Mutating a nanobody against a YigZ family protein

The target is a YigZ family protein from an Acholeplasmataceae bacterium, possibly a single domain of it.

Target sequence: MYTIKNAVVTEQIINKSRFITYLFPVATEDEAKAKLEEIRIKHADATHNCYCYIVGDTANIMKFSDDGEPSGTAGVVIYNCLEKNNLTNVLAIVTRYFGGIKLGAGGLVRAYSSSTAMAVEAAEISEIIHYAKVKITCDYSNLGLVEKHLSEYEIVNKTFSQKVEIEFIIPEPLVEDLKAKLIDYTKDSILFEILEIFNSI

Starting nanobody, numbered sequentially rather than by an antibody scheme: QVQLAETGGGLVQPGGARTLSCAASESISRFLAMGWYRQAPGKPRELVAEISNDGRANYGDSLKGRFTISRDNAANTVNLQMNNLAPEDTALYYCNALLYRGRGWEDYWGQGTQVTVSS

Co-folded model of the target and the binder:
Amino acid sequence: MYTIKNAVVTEQIINKSRFITYLFPVATEDEAKAKLEEIRIKHADATHNCYCYIVGDTANIMKFSDDGEPSGTAGVVIYNCLEKNNLTNVLAIVTRYFGGIKLGAGGLVRAYSSSTAMAVEAAEISEIIHYAKVKITCDYSNLGLVEKHLSEYEIVNKTFSQKVEIEFIIPEPLVEDLKAKLIDYTKDSILFEILEIFNSI
Amino acid sequence: QVQLAETGGGLVQPGGARTLSCAASESISRFLAMGWYRQAPGKPRELVAEISNDGRANYGDSLKGRFTISRDNAANTVNLQMNNLAPEDTALYYCNALLYRGRGWEDYWGQGTQVTVSS
């Protein structure tokens, strides 16, 4: 999954209609709703303020609206653009000022799709990576082997007592492979503990 | 994969009439909209007419009520009646259809049929 680092505003004119697209990074549904309300107030005289937000590490919370456009021509189109780019924690708003030329349903789908795509292309996109903070406890005889297998990862703490304790950060999808390797190579002589799972932002 | 086949193009005199027809390889009841676009040399493609699945028709501004779009569900076609044709109507006319596929709306285009209005 991916998100955007910063808010983006883009604009285009299609057949005299003005389409203004906002992308906002949002962490919660409440944040998305608050930002949406700000834009509705700013563009209260616009013909339509269509939107989609997607929230959650798994994109599990989502809502979109056509805001008076014909059904299926705006909200879901914005959603499909965001979803195709694997985006979450984002609010997209496409504000339309009608310019006097009807676009038809096909033209509307194209306008909302291209408007959203323009904003996404202008955005700084970053990957949402889940990380684990892991502690390995091992005997001094295994320290060299353990450290060899940790060379790619950030070591955040080492404690030298009766045993060695090493705390490090690893991408969560890699945890089980590393655990299996170390158990095999040390003949199950290490303690492997996941202390925390967290996001990089 | 949707295939669209246009028929009815050709040479016509000014003031004449012509009907374009578009046959689809899938039931036209599945599309959000079907319609006609045109592209004259050196100009961008523009909407001519569109008909939605609820029967609502929309027309391009430049047509001035001379064109009528209709849907024939039994024949599985979308037809464009063009009346009082003028040299400015000379263009390549494309059938278009919008279909929801999995995660989004997809456009399908025909090959185009040439309409030429000349004296």

All structures and effects on binding described here are a model's predictions, and none has been measured.

1. The first variant is E50S + Y100H, in the nanobody's CDR2 and CDR3. The model cannot dock the starting design reliably, so neither residue has a known partner. The pair is predicted to be deleterious. Its placement is also uncertain, and the starting sequence remains the working design.

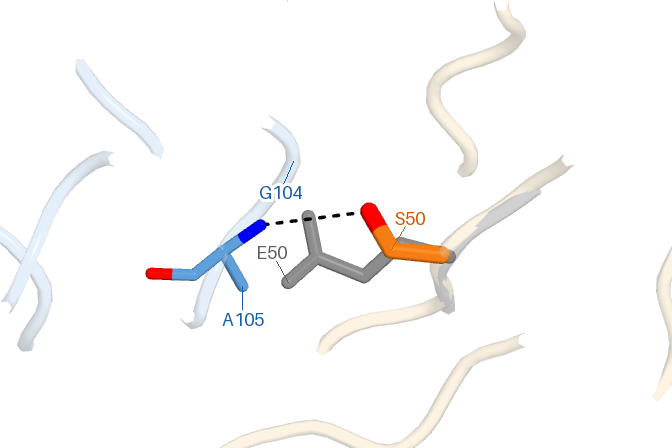
E50S near target G104 and A105, with the old side chain in gray, the new one in orange and target residues in blue. Dashes in these pictures mark polar contacts in a single prediction; only those that persist from model to model count as bonds in the text.

2. S52N + N96R + G104F enlarges one CDR2 residue and two in CDR3, none with established contacts. By the model, this variant is less likely to bind. No dependable complex emerges to explain why, and it is dropped.

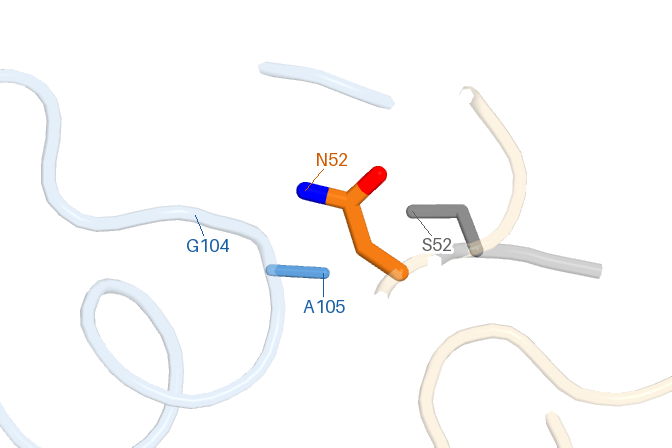
S52N beside target G104 and A105.

3. A33V + E50L + D107G adds hydrophobic bulk in CDR1 and CDR2 and removes two acidic side chains, all at positions without known partners. Predicted affinity decreases. The binding mode stays unresolved, and the mutations are discarded.

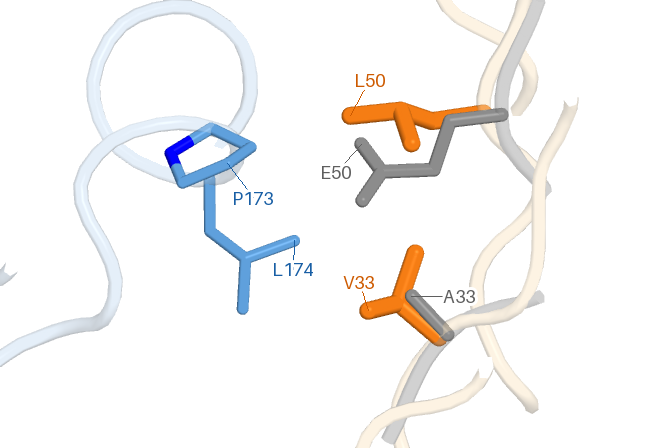
E50L and A33V, with target P173 and L174.

4. N58S + D107G shortens a polar residue in CDR2 and removes an aspartate from CDR3, neither yet placed against the target. The prediction is deleterious, again without a trustworthy structure to interpret. The working design is unchanged.

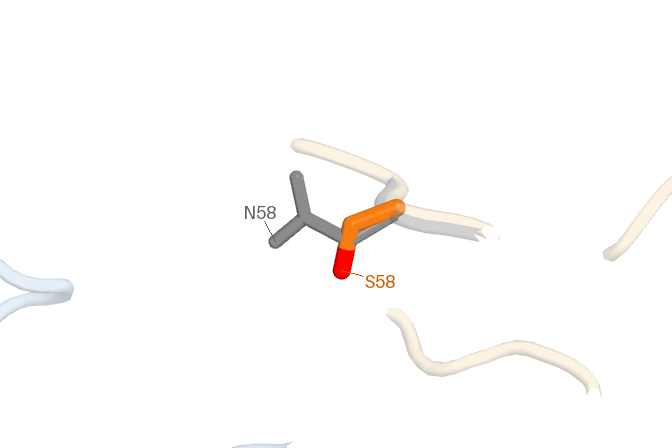
N58S, with no target residue near enough to draw.

5. R103L replaces a CDR3 arginine, whose contacts are unknown, with an uncharged leucine. The mutation is predicted to be neutral. Docking remains uncertain, and arginine stays.

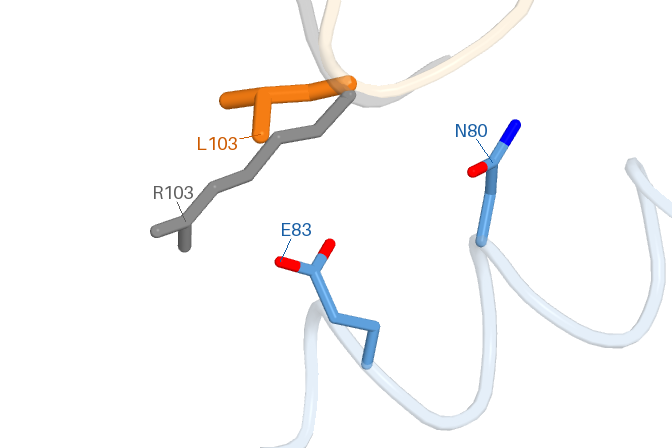
R103L beside target N80 and E83.

6. N58F + G104D puts an aromatic ring in CDR2 and an acid in CDR3, where the old residues have no defined contacts. Predicted affinity increases, and this becomes the working design. The model now settles on a binding mode: nanobody D104 forms a salt bridge with target K84, while F58 grazes target K102 and G104. The charge pair may help anchor CDR3, although neither mutation is tested alone.

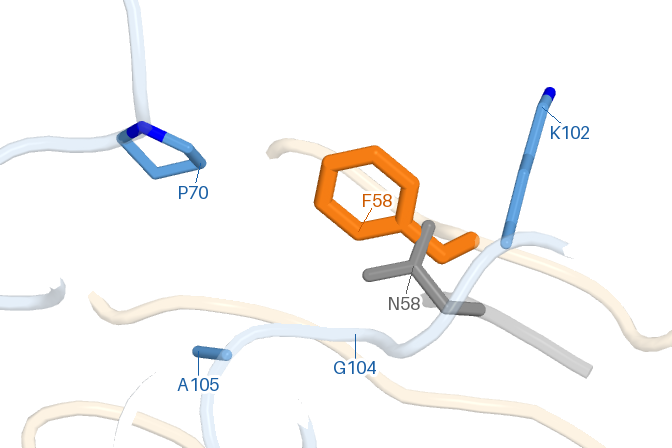
N58F with target P70, K102, G104 and A105.

7. Next comes R56T + L98R + R103S. Nanobody R56 has no consistent partner, L98 rests on target V109, and R103 forms a salt bridge with target E83. The variant is far less likely to bind, by the model, and is rejected. It no longer docks reliably, plausibly because it both removes a charge pair and pushes a charge against a hydrophobic valine.

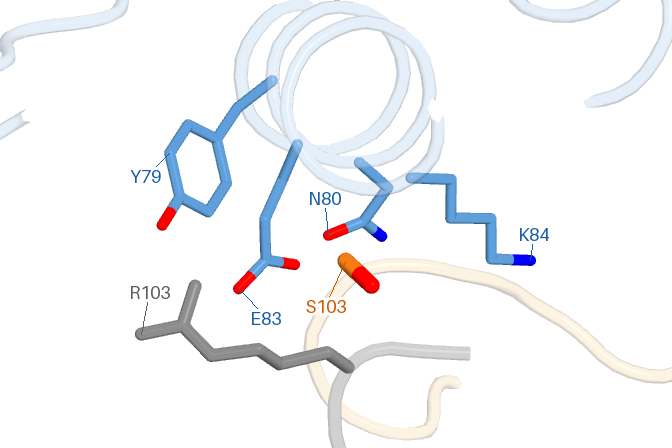
R103S overlaid on the working design's complex, near target Y79, N80, E83 and K84.

8. E50Y + R56M + W105D changes the unengaged R56 and two interface residues. Nanobody E50 lies against target G104 and A105 and hydrogen-bonds to the backbone of A105 and G106, while nanobody W105 covers target V109. Predicted affinity decreases sharply, so none is kept. The complex becomes uncertain. Tyrosine probably cannot reproduce the glutamate's hydrogen bonds, and aspartate is a poor cover for valine.

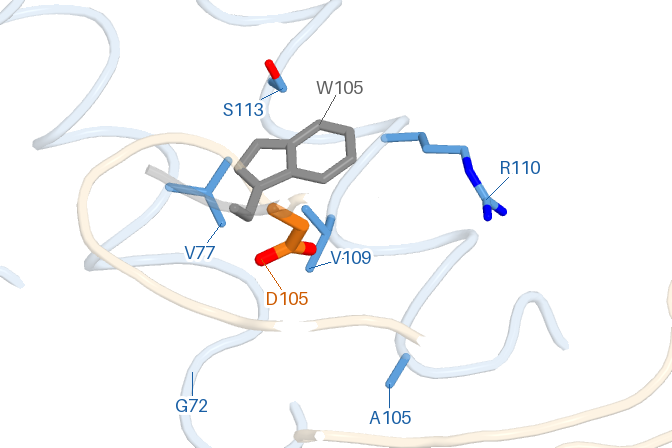
W105D overlaid on the working design's complex, near target V77, V109, R110 and S113.

9. R103F exchanges the arginine paired with target E83 for an aromatic residue. It is predicted to be beneficial and is carried forward. The ring nestles among target M62, F64, V76 and Y79. Burying this hydrophobic surface apparently outweighs both the lost salt bridge and a new, potentially repulsive approach of nanobody D104 to target E83.

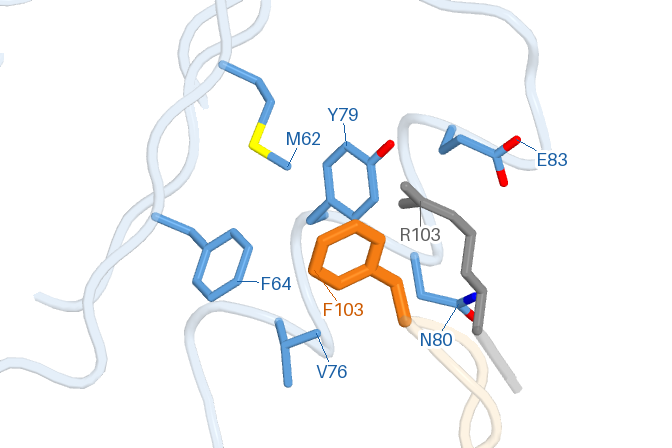
R103F with target M62, F64, V76, Y79 and E83.

10. L32Y + A33I + E106V enlarges two CDR1 residues and removes a CDR3 charge. Nanobody L32 only brushes target S71, G72, T73 and V109, A33 skims target A105, and E106 has no lasting contact. By the model, binding becomes more likely, and all three join the working design. Y32 lies against target G72 and hydrogen-bonds to its backbone, a bond that nanobody Y100 gives up. I33 presses on target A105, while V106 stays unengaged. The nanobody also shifts, bringing R56 to target S71 and moving F58 from target K102 and G104 to P70. A snugger CDR1 is a plausible reason, though the contributions cannot be separated.

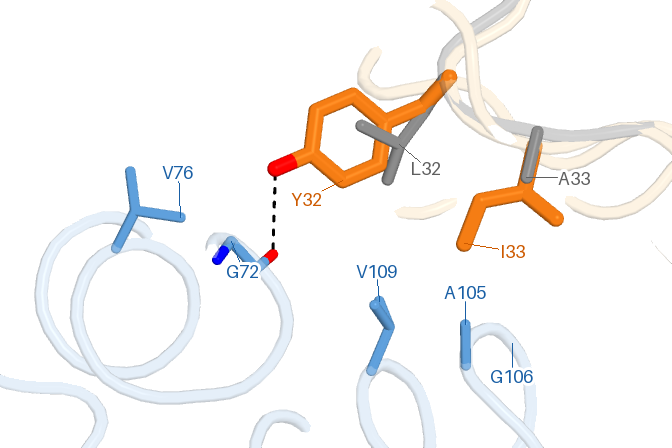
L32Y and A33I with target G72, V76, A105, G106 and V109.

11. W105P replaces the CDR3 tryptophan that now spans target V77 and V109. Predicted affinity decreases, and tryptophan is retained. Proline touches target V109 and S113 but not V77. Nanobody F103 and D104 gain contacts along the target's N80 to K84 stretch, but Y32 loses its packing against target G72, and L98 against G106. The smaller ring may leave too much hydrophobic surface uncovered.

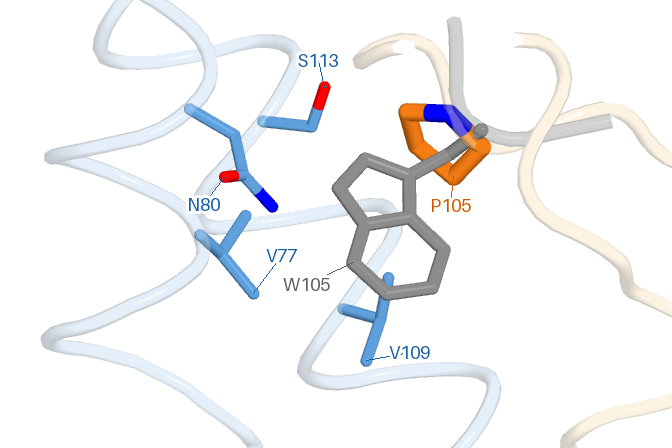
W105P with target V77, N80, V109 and S113.

12. In F58Y + Y100R, the old phenylalanine sits on target P70 and A105, and the old tyrosine on target N80. The pair is predicted to be strongly deleterious and is dropped. R100 hydrogen-bonds to target N80, but Y58 moves to target K102 and G104. Nanobody R56 leaves target S71, and Y32 no longer packs against G72. The new hydrogen bond seems poor compensation for a loosened hold on this target loop.

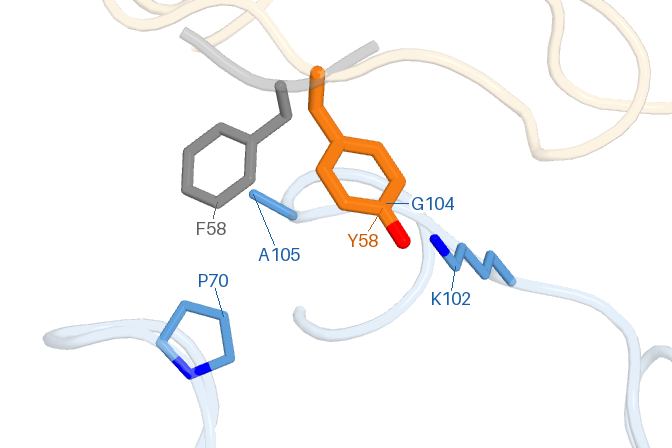
F58Y with target P70, K102, G104 and A105.

13. F103Y adds a hydroxyl to a ring that, in the current binding mode, leans on target K84. Predicted affinity is essentially unchanged, so phenylalanine stays. Tyrosine touches both target E83 and K84, suggesting that this polar surface accepts either ring.

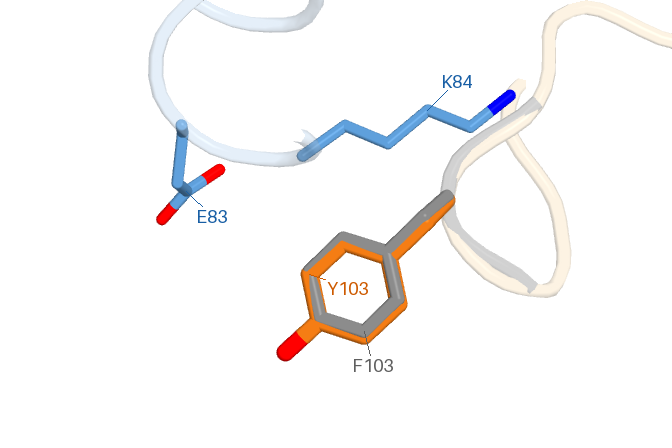
F103Y beside target E83 and K84.

14. Y32T + F103Y + D107F alters the residues that hydrogen-bond to target G72, lean on K84 and form a salt bridge with R110, respectively. The model finds this variant much less likely to bind, and it is set aside. No reliable complex remains. Since F103Y is neutral alone, suspicion falls on the shortened residue 32, the lost charge at 107, or both.

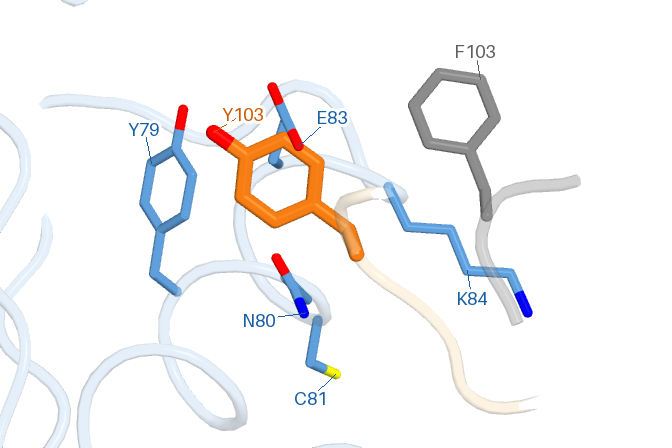
F103Y overlaid on the working design's complex, near target Y79, N80, E83 and K84.

15. E50V + W105V places valine where nanobody E50 bonds to the backbone of target A105 and G106, and where W105 covers target V77 and V109. A large decrease in predicted affinity rules it out. The model loses the binding mode, perhaps because a valine side chain can neither accept hydrogen bonds nor match a tryptophan's reach.

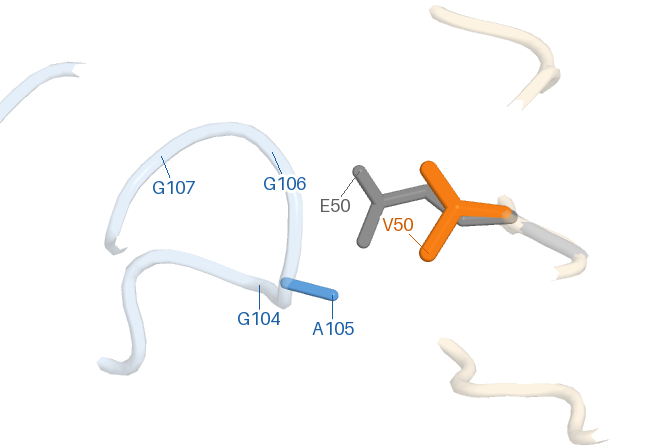
E50V overlaid on the working design's complex, near target G104, A105, G106 and G107.

16. Y32D + Y100A + F103L removes three aromatic rings, which contact target G72, N80 and K84, respectively. The prediction is strongly deleterious, and the working design stands. D32 and A100 make no persistent contacts, while L103 touches target E83. Nanobody R56 and F58 also slip off target S71 and P70. The smaller side chains probably cannot bridge the gap to the target.

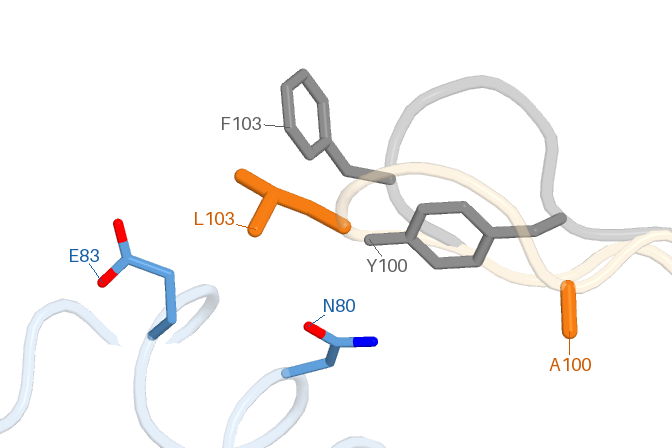
F103L and Y100A with target N80 and E83.

17. Y100W + F103Y + W105P rearranges the CDR3 rings, where Y100 touches target N80, F103 touches K84, and W105 covers V77 and V109. Predicted affinity increases, making this the working design. W100 spans target V77, N80 and V109, Y103 lies along N80, E83 and K84, and P105 meets V109 and S113. Nanobody L98 and D104 add packing against target R110 and K84, respectively. Alone, W105P is predicted to be deleterious and F103Y neutral. One reading is that W100 takes over the V77 surface that proline vacates, but Y100W is never tested by itself.

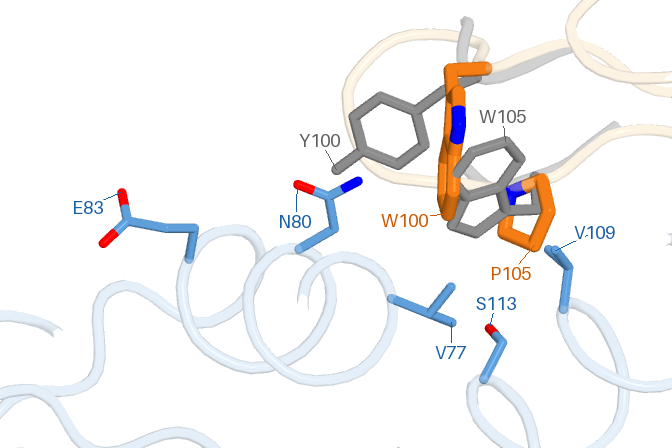
W105P and Y100W with target V77, N80, E83, V109 and S113.

18. Y32W + F58Y + D107R changes Y32, which contacts target G72 and V109, F58, on target P70 and A105, and D107, paired with target R110. Binding is far less likely, by the model, and the variant is rejected. Its placement becomes uncertain. Arginine would be expected to repel target R110, and tryptophan lacks tyrosine's hydroxyl, though no single cause is isolated.

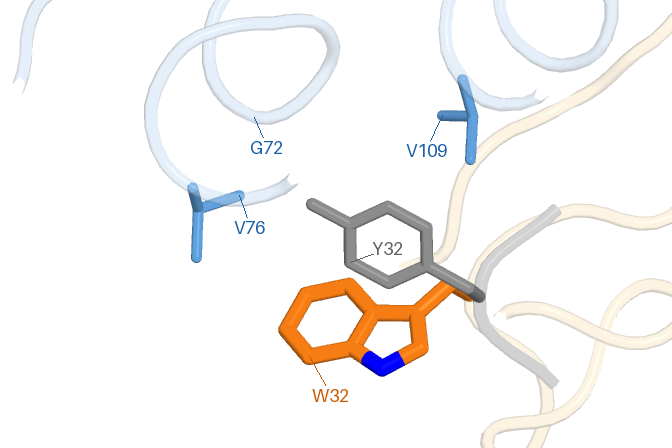
Y32W overlaid on the working design's complex, near target G72, V76 and V109.

The best design is variant 17, which differs from the start by L32Y + A33I + N58F + Y100W + R103Y + G104D + W105P + E106V. It has a confidently modelled interface and is predicted to be far more likely to bind than the starting nanobody.

Final sequence: QVQLAETGGGLVQPGGARTLSCAASESISRFYIMGWYRQAPGKPRELVAEISNDGRAFYGDSLKGRFTISRDNAANTVNLQMNNLAPEDTALYYCNALLWRGYDPVDYWGQGTQVTVSS

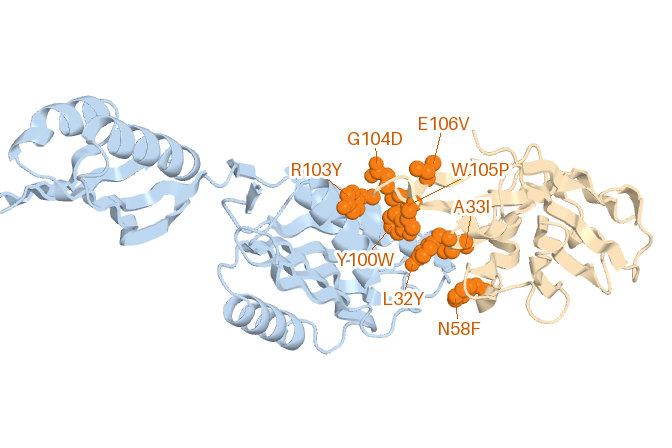
The final complex, with the target in pale blue, the nanobody in pale orange and the mutated side chains as orange spheres.

The predictions favor a binder that covers the target's helical surface at V77, N80 and V109 with nonpolar side chains. Here that means a large aromatic at nanobody position 100, supported by L98 and P105, with phenylalanine or tyrosine at 103 along target K84. Beside the target's P70 to G72 loop and A105, they favor tyrosine at 32, isoleucine at 33 and phenylalanine at 58, with R56 reaching the backbone of target S71.

Acidic residues supply the modelled polar anchors. Nanobody E50 bonds to the backbone of target A105 and G106, D104 pairs with target K84, and D107 pairs with target R110, which also hydrogen-bonds to nanobody Y37 and N96.

The predictions argue against replacing the acids at 50 and 107, shrinking the aromatics at 32 and 100, placing charges against target V109, or leaving target V77 uncovered. Most of these warnings come from combined mutations, so they are firmer as a pattern than for any one residue.